# Designing a nanobody against a phytase-like domain

The target is a phytase-like domain-containing protein from Pseudomonas sp. SDI.

Target sequence: MGYHEGPALGRGGMSVVSESDSYRYNVFRADDPTQLVGRMEGDGFVRSPENKILYRVNREGFSTKLGKMVGFTRDAGRDGATIVDEHGKALFSVIRV

Starting nanobody, numbered sequentially like the target: QVQLQESGGGLVQPGGSLRLSCAASGSVSSLFFSGWYRQPPGKQREWVATIYRDGLLSYADSVKGRFAISRDNAKNTVYLQMNDLKPEDTAVYYCNARQRIPLSWGQGTQVTVSS

In silico complex, binder last:
Amino acid sequence: MGYHEGPALGRGGMSVVSESDSYRYNVFRADDPTQLVGRMEGDGFVRSPENKILYRVNREGFSTKLGKMVGFTRDAGRDGATIVDEHGKALFSVIRV
Amino acid sequence: QVQLQESGGGLVQPGGSLRLSCAASGSVSSLFFSGWYRQPPGKQREWVATIYRDGLLSYADSVKGRFAISRDNAKNTVYLQMNDLKPEDTAVYYCNARQRIPLSWGQGTQVTVSS
């Protein structure tokens, strides 16, 4: 069952998605899937199209730079994930390029 | 790229119901998400509802409690059940879907709510 035992985005196992990940992802708003929020290029961040850091990517999901969780990964695999808030509301879609 | 075709639009009185269908050319169970948008007359297209691969549902505030999105994997179809329709729901309704490549859109189906 892959709901939480599957790999995080990118490499499986104990690795966080943000490091040494060979895959790239686009991040879209959940409430407007045409709205590109940013990209994940494997450096541990979600970056805007202007290369500004928006979020840190960790094993649990997305956080602010200070570590406050913004959202949590759901249905994670090589193709992507959904990012939800603490109540299960979708915030972002993460989709492999 | 998945191809999408909407059906089920029409003219309905306020308070009525319609069910829209979005038939897909491929398996809907493998789509990362699929959903519905609408374009009211003279306005920009706006989001209505989304169903995600794992079954998570999300709705615009204006339709919560009145609309329900669902899918039937055996028929490769996504549905939008619209209840308690209002004149403000008048729009062309589009379905969309994404697996990984660019977002796919249907051609749209007209819904008119008028007495």

All structures and binding outcomes here are predictions, with no measured affinities behind them.

## The CDR loops at the target surface

Problem: What do the nanobody edits Phe32→His in CDR1 and Leu56→Asp in CDR2 do to the starting design, our first parent?

Solution: Computed binding goes down sharply, and the mutant cannot be placed reliably. Phe32 lies against target Gly80, Ala81 and Ile95, and Leu56 against target Arg74 and Ala90. Polar replacements probably suit these nonpolar contacts poorly, though either edit could be responsible.

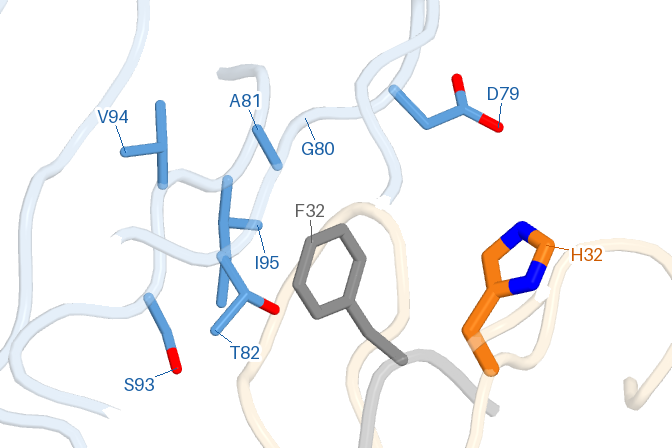
Phe32→His near target Gly80, Ala81 and Ile95, with the old side chain gray, the new one orange and target residues blue. Here and below, any dashes link polar atoms that lie close in one sampled model; the text follows the consensus of the predictions, so the two can differ.

Problem: How does the parent respond to Tyr52→Asn and Arg53→His in CDR2, with Arg100→Trp in CDR3?

Solution: The mutant is a much poorer predicted binder, with no dependable pose. It gives up Tyr52, which touches target Thr82 and Ala90 and hydrogen-bonds to the Ala30 backbone, and Arg53, which forms a salt bridge with target Asp75. Those losses may outweigh removing Arg100's positive charge from beside target Arg96.

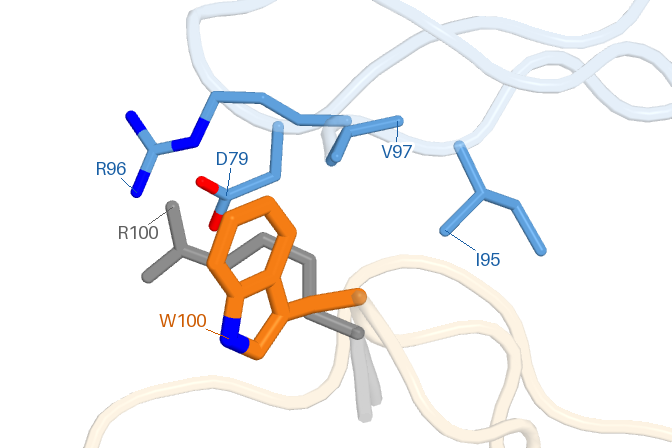
Arg100→Trp near target Asp79, Arg96 and Val97.

Problem: What follows from Phe33→Trp in CDR1 and Asp54→Ile in CDR2?

Solution: Predicted affinity rises greatly, and this mutant becomes the parent. The larger Trp33 keeps contact with target Pro33 and also reaches Thr34. Ile54 trades a salt bridge to target Arg74 for contact with Thr82, and removes a negative charge beside target Asp75. Framework Tyr37 and Trp47 gain contacts with target Thr34 and Asp32 respectively, suggesting a closer fit along that loop. The credit cannot be divided between the edits.

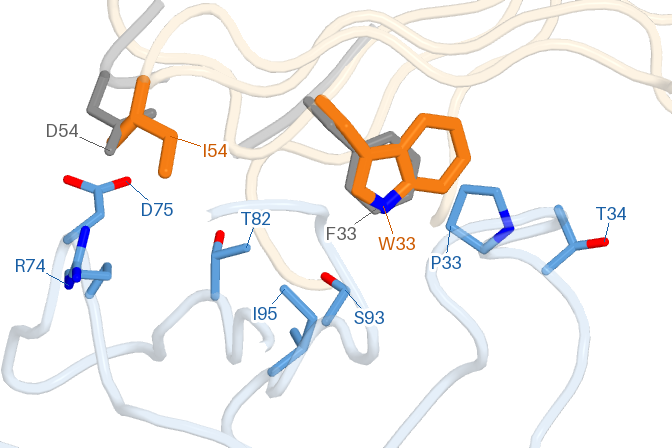
Phe33→Trp and Asp54→Ile with target Pro33, Thr34, Arg74, Asp75 and Thr82.

## CDR3 and the charged contacts

Problem: What happens with Arg98→Ser, Arg100→Asp and Leu103→Asp, all in CDR3?

Solution: These edits are predicted to impair binding severely, leaving the pose uncertain. In the parent, Arg98 touches target Ile95, Arg100 lies along target Asp79 and Arg96, and Leu103 meets target Thr34. The shorter replacements probably cannot cover the same surface.

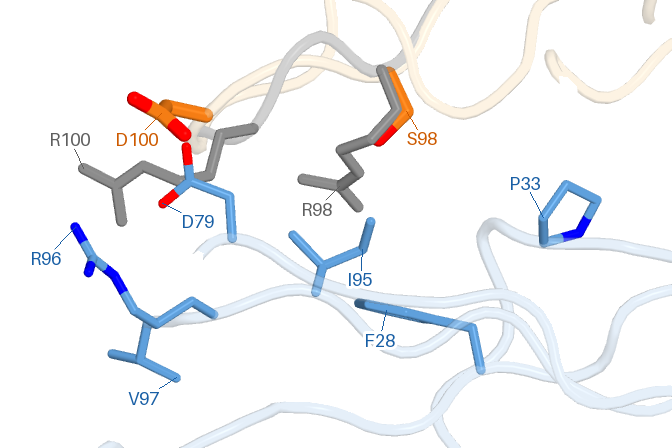
Arg98→Ser and Arg100→Asp, overlaid on the parent's pose, near target Ile95 and Arg96.

Problem: What comes of Tyr52→Phe, the reversion Ile54→Asp, and Ile101→Arg in CDR3?

Solution: Computed binding goes up, and all three edits carry forward. Phe52 loses the hydrogen bond to the backbone of target Ala30 but still touches Ala30 and Ala90, so the hydroxyl appears dispensable. Asp54 restores the salt bridge to target Arg74, while Arg101 gives up contact with target Val97. With Ile54 gone, Trp33 looks the likelier source of the earlier gain.

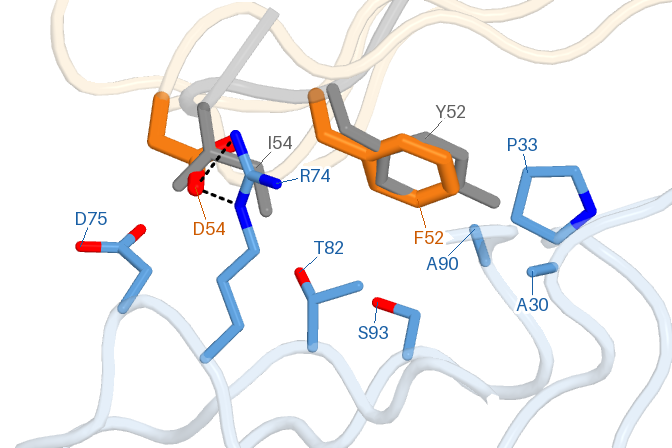
Tyr52→Phe and Ile54→Asp with target Ala30, Arg74, Asp75 and Ala90.

Problem: How does the new parent fare with Phe32→Trp and Leu56→Glu?

Solution: Predicted affinity falls steeply, and no trustworthy pose emerges. Tryptophan may be too bulky where Phe32 meets target Asp79 and Ile95. Glutamate could in principle pair with target Arg74, but it replaces Leu56's nonpolar contact with that residue and Ala90.

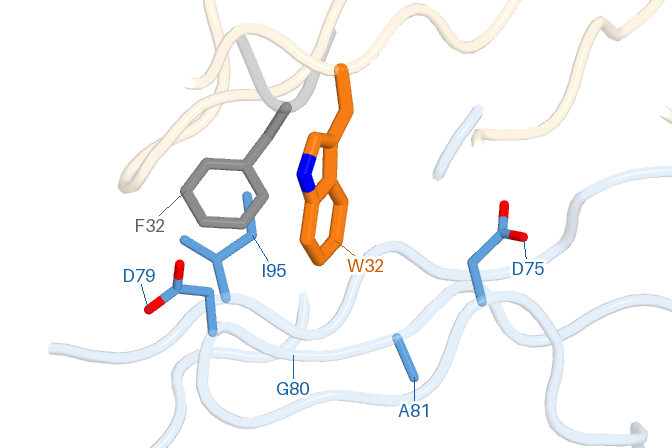
Phe32→Trp near target Asp79, Gly80 and Ile95.

## CDR1, CDR2 and the target's Ala30–Thr34 loop

Problem: What is the effect of Thr50→Leu and Asp54→Ser, both in CDR2?

Solution: The pair is predicted to be very harmful. Ser54 hydrogen-bonds to target Asp75 but loses the Arg74 salt bridge. Leu50 only grazes target Ala30, whereas Thr50 rests on target Pro33, and the nanobody's Trp33, Tyr37 and Trp47 all lose contacts along that loop. Since a design with Ile54 did well without the salt bridge, disturbance by Leu50 is a plausible cause.

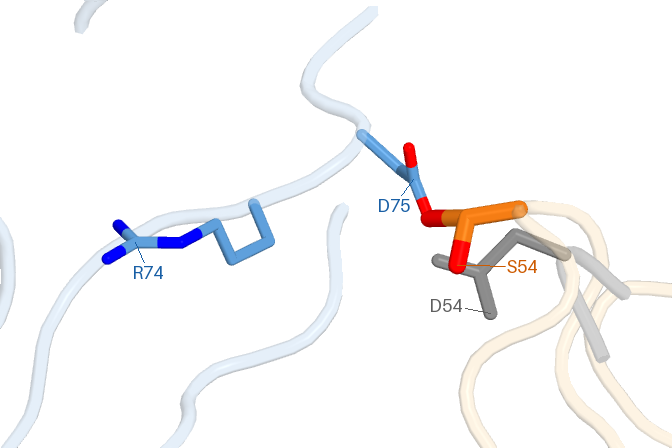
Asp54→Ser beside target Arg74 and Asp75.

Problem: What about the reversion Trp33→Phe together with Leu57→Ile in CDR2?

Solution: Computed binding drops a long way. Phe33 keeps target Pro33 and picks up Ile95, but loses Thr34. Neither side chain at nanobody position 57 contacts the target steadily, so the smaller ring is the likelier cause, though Ile57 could act indirectly.

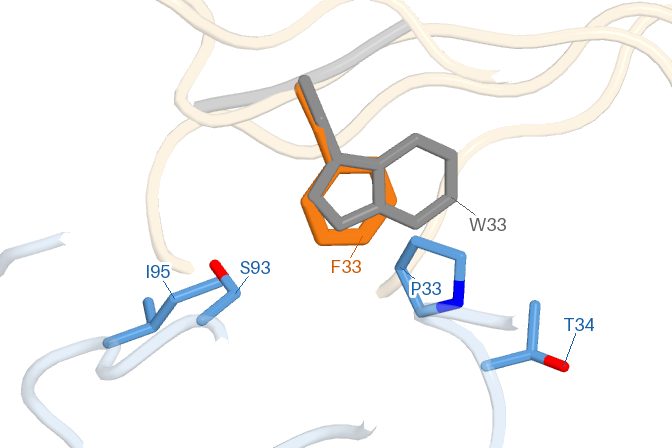
Trp33→Phe with target Pro33, Thr34 and Ile95.

Problem: What happens when Arg53→Tyr is combined with Arg98→Tyr?

Solution: This is a far poorer predicted binder, and its placement is unresolved. The parent's Arg53 forms salt bridges with target Asp75 and Asp79, which neutral tyrosine cannot make. The mutant also replaces Arg98, which lies against target Phe28 and Ile95.

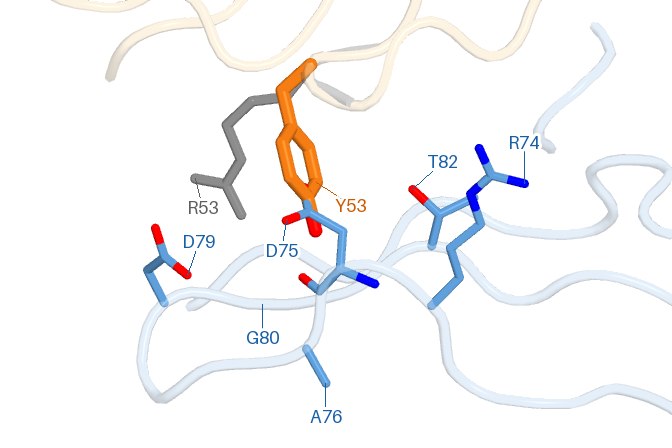
Arg53→Tyr, overlaid on the parent's pose, near target Asp75 and Asp79.

Problem: How do Ser29→Ala in CDR1 and Ser58→Ala in CDR2 affect the parent?

Solution: They are predicted to improve binding, and the mutant becomes the parent. Nanobody position 29 has no steady target contact before or after. Ser58 brushes target Ala30 and Asp31, and Ala58 only Ala30. These contacts do not explain the gain.

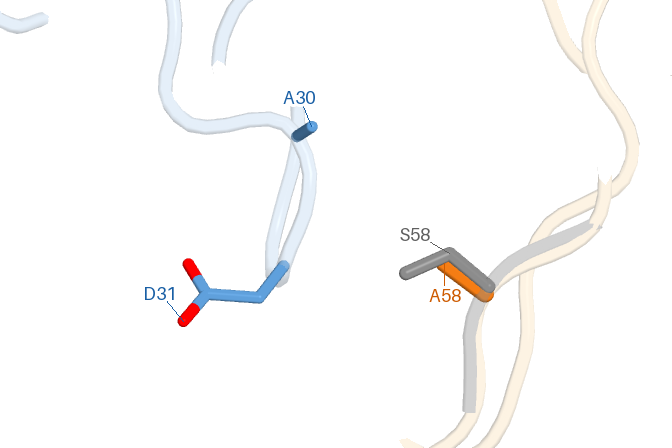
Ser58→Ala beside target Ala30 and Asp31.

## The surfaces around target Ile95 and Ala90

Problem: What do Phe32→Trp and Arg98→Ile do together?

Solution: Computed binding goes down heavily, with no convincing pose. Both original side chains touch target Ile95, and Arg98 also reaches target Phe28. The replacements are hydrophobic, which suggests that shape and reach matter here as well as nonpolar character.

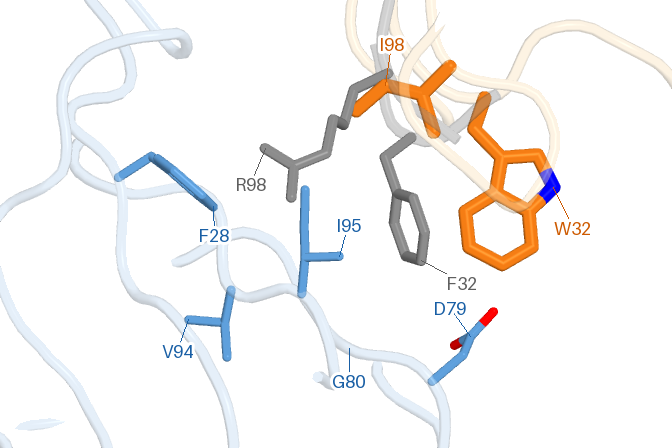
Phe32→Trp and Arg98→Ile, overlaid on the parent's pose, near target Phe28 and Ile95.

Problem: What results from Ala58→Ser, Arg98→Tyr and Arg100→Lys?

Solution: Predicted affinity falls substantially. Ser58 regains a light touch on target Asp31, while Tyr98 keeps target Ile95 but loses Phe28. Arg100 touches target Val97 and hydrogen-bonds to its backbone, whereas Lys100 makes no steady contact. Positive charge alone apparently does not reproduce arginine's interactions.

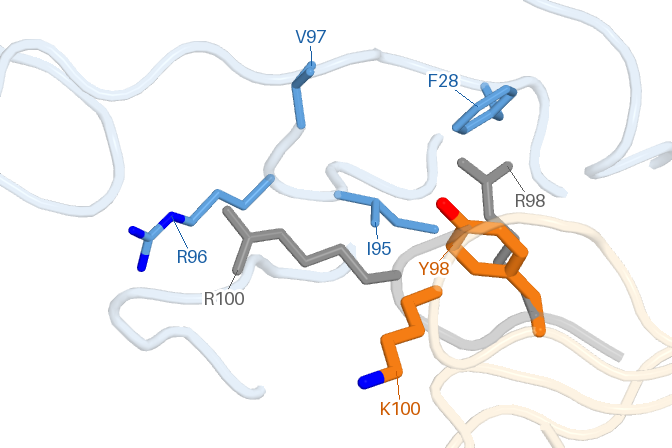
Arg98→Tyr and Arg100→Lys with target Phe28, Ile95, Arg96 and Val97.

Problem: How does CDR2 respond to Phe52→Leu and Leu56→Val?

Solution: The edits are predicted to be strongly harmful, and the pose becomes unreliable. Phe52 and Leu56 both meet target Ala90, with the former also touching Ala30 and the latter Arg74. Shrinking both probably leaves this patch poorly filled.

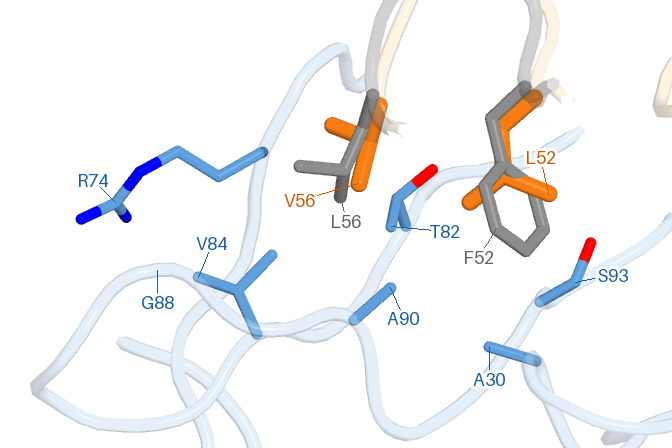
Phe52→Leu and Leu56→Val near target Ala30, Arg74 and Ala90.

Problem: What is the outcome of Phe32→Tyr with Arg98→Tyr?

Solution: The mutant is a markedly poorer predicted binder. Tyr32 retains contact with target Asp79 and Ile95, but Tyr98 again misses target Phe28. Arg53 also loses its salt bridge to target Asp79. Either loss could contribute.

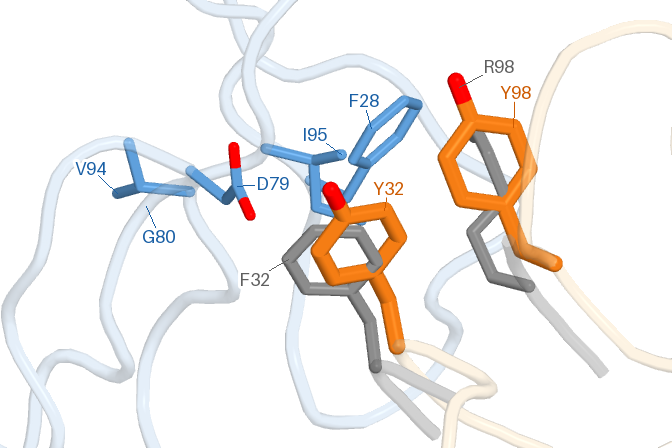
Phe32→Tyr and Arg98→Tyr with target Phe28, Asp79 and Ile95.

Problem: And Phe32→Tyr with Arg53→Asn and Arg98→Gln?

Solution: Predicted affinity falls sharply, and the model settles on no clear pose. Asparagine lacks the charge Arg53 offers target Asp75 and Asp79, and glutamine may be too short to span target Phe28 and Ile95. The extra hydroxyl of Tyr32 cannot be judged separately.

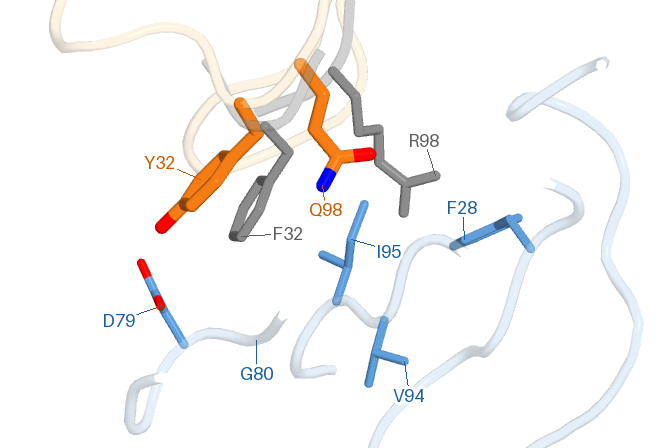
Phe32→Tyr and Arg98→Gln, overlaid on the parent's pose, near target Phe28, Asp79 and Ile95.

## The contacts near target Ala30, Pro33 and Val97

Problem: What do Trp33→Phe and Phe52→Lys bring?

Solution: They are predicted to impair binding greatly, and the mutant's position is uncertain. One edit shrinks the ring covering target Pro33 and Thr34. The other puts a charge where Phe52 meets target Ala30 and Ala90, whose methyl groups offer it no partner.

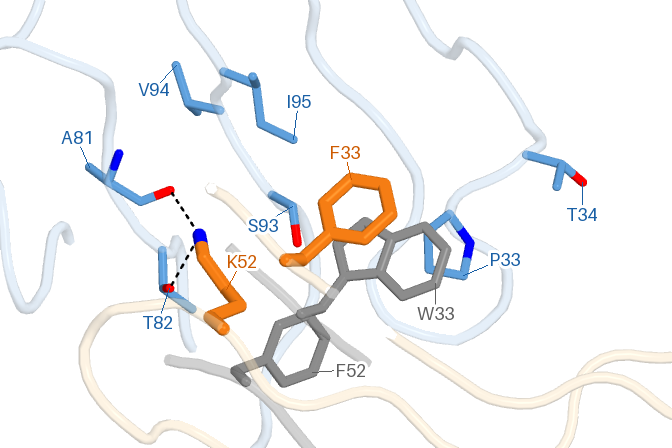
Trp33→Phe and Phe52→Lys near target Pro33, Thr34 and Thr82.

Problem: How does the parent fare with Ala58→Phe and Arg100→Asp?

Solution: Computed binding goes far down, without a reliable pose. Phenylalanine may crowd target Ala30, which Ala58 only skims. Aspartate would complement target Arg96 in charge, but probably cannot reproduce Arg100's contacts with target Val97.

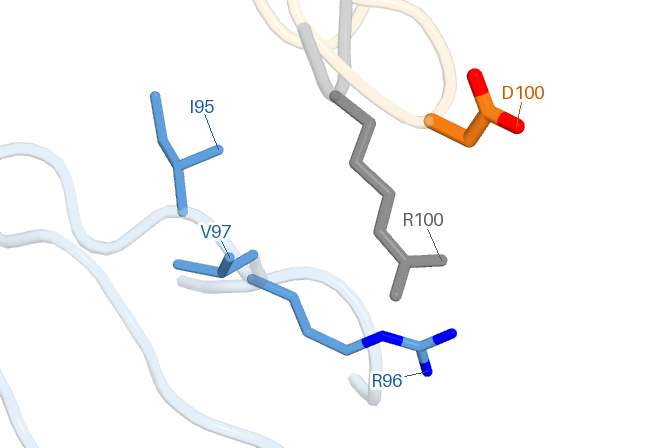
Arg100→Asp near target Arg96 and Val97.

## What this target wants from a binder

The best design is the mutant that introduced Ala29 and Ala58. It also carries Trp33, Phe52 and Arg101, and is a far better predicted binder than the start, with a confidently modelled interface.

Final sequence: QVQLQESGGGLVQPGGSLRLSCAASGSVASLFWSGWYRQPPGKQREWVATIFRDGLLAYADSVKGRFAISRDNAKNTVYLQMNDLKPEDTAVYYCNARQRRPLSWGQGTQVTVSS

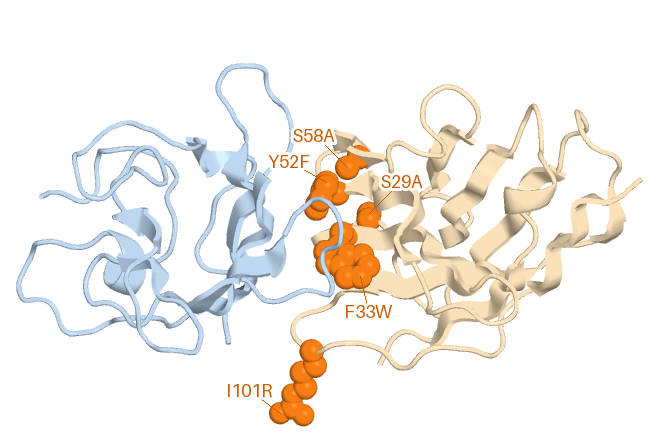
The final complex, with the target pale blue, the nanobody pale orange and side chains that differ from the start as orange spheres.

Because edits always came in groups, the preference at any single position is an inference. The predictions favor a large aromatic, Trp33, over target Pro33 and Thr34, with framework Tyr37, Trp47 and Trp105 along the same loop. They favor Phe32 and the long Arg98 around target Ile95, with Arg98 reaching Phe28, and an aromatic at position 52 beside Leu56 to cover target Ala90.

Among the charged contacts, they favor Arg53 facing target Asp75 and Asp79, and Arg100 against target Val97 despite the nearby Arg96. Position 54 seems more tolerant: Asp pairs with target Arg74, but Ile also appears in an improved design.

The predictions argue against charges at nanobody positions 52 and 56, bulkier residues at 50 and 58, shrinking Trp33, and replacing Phe32, Arg53, Arg98 or Arg100. An added charge that seems to match the target is no sure substitute for a side chain that already fits its surface.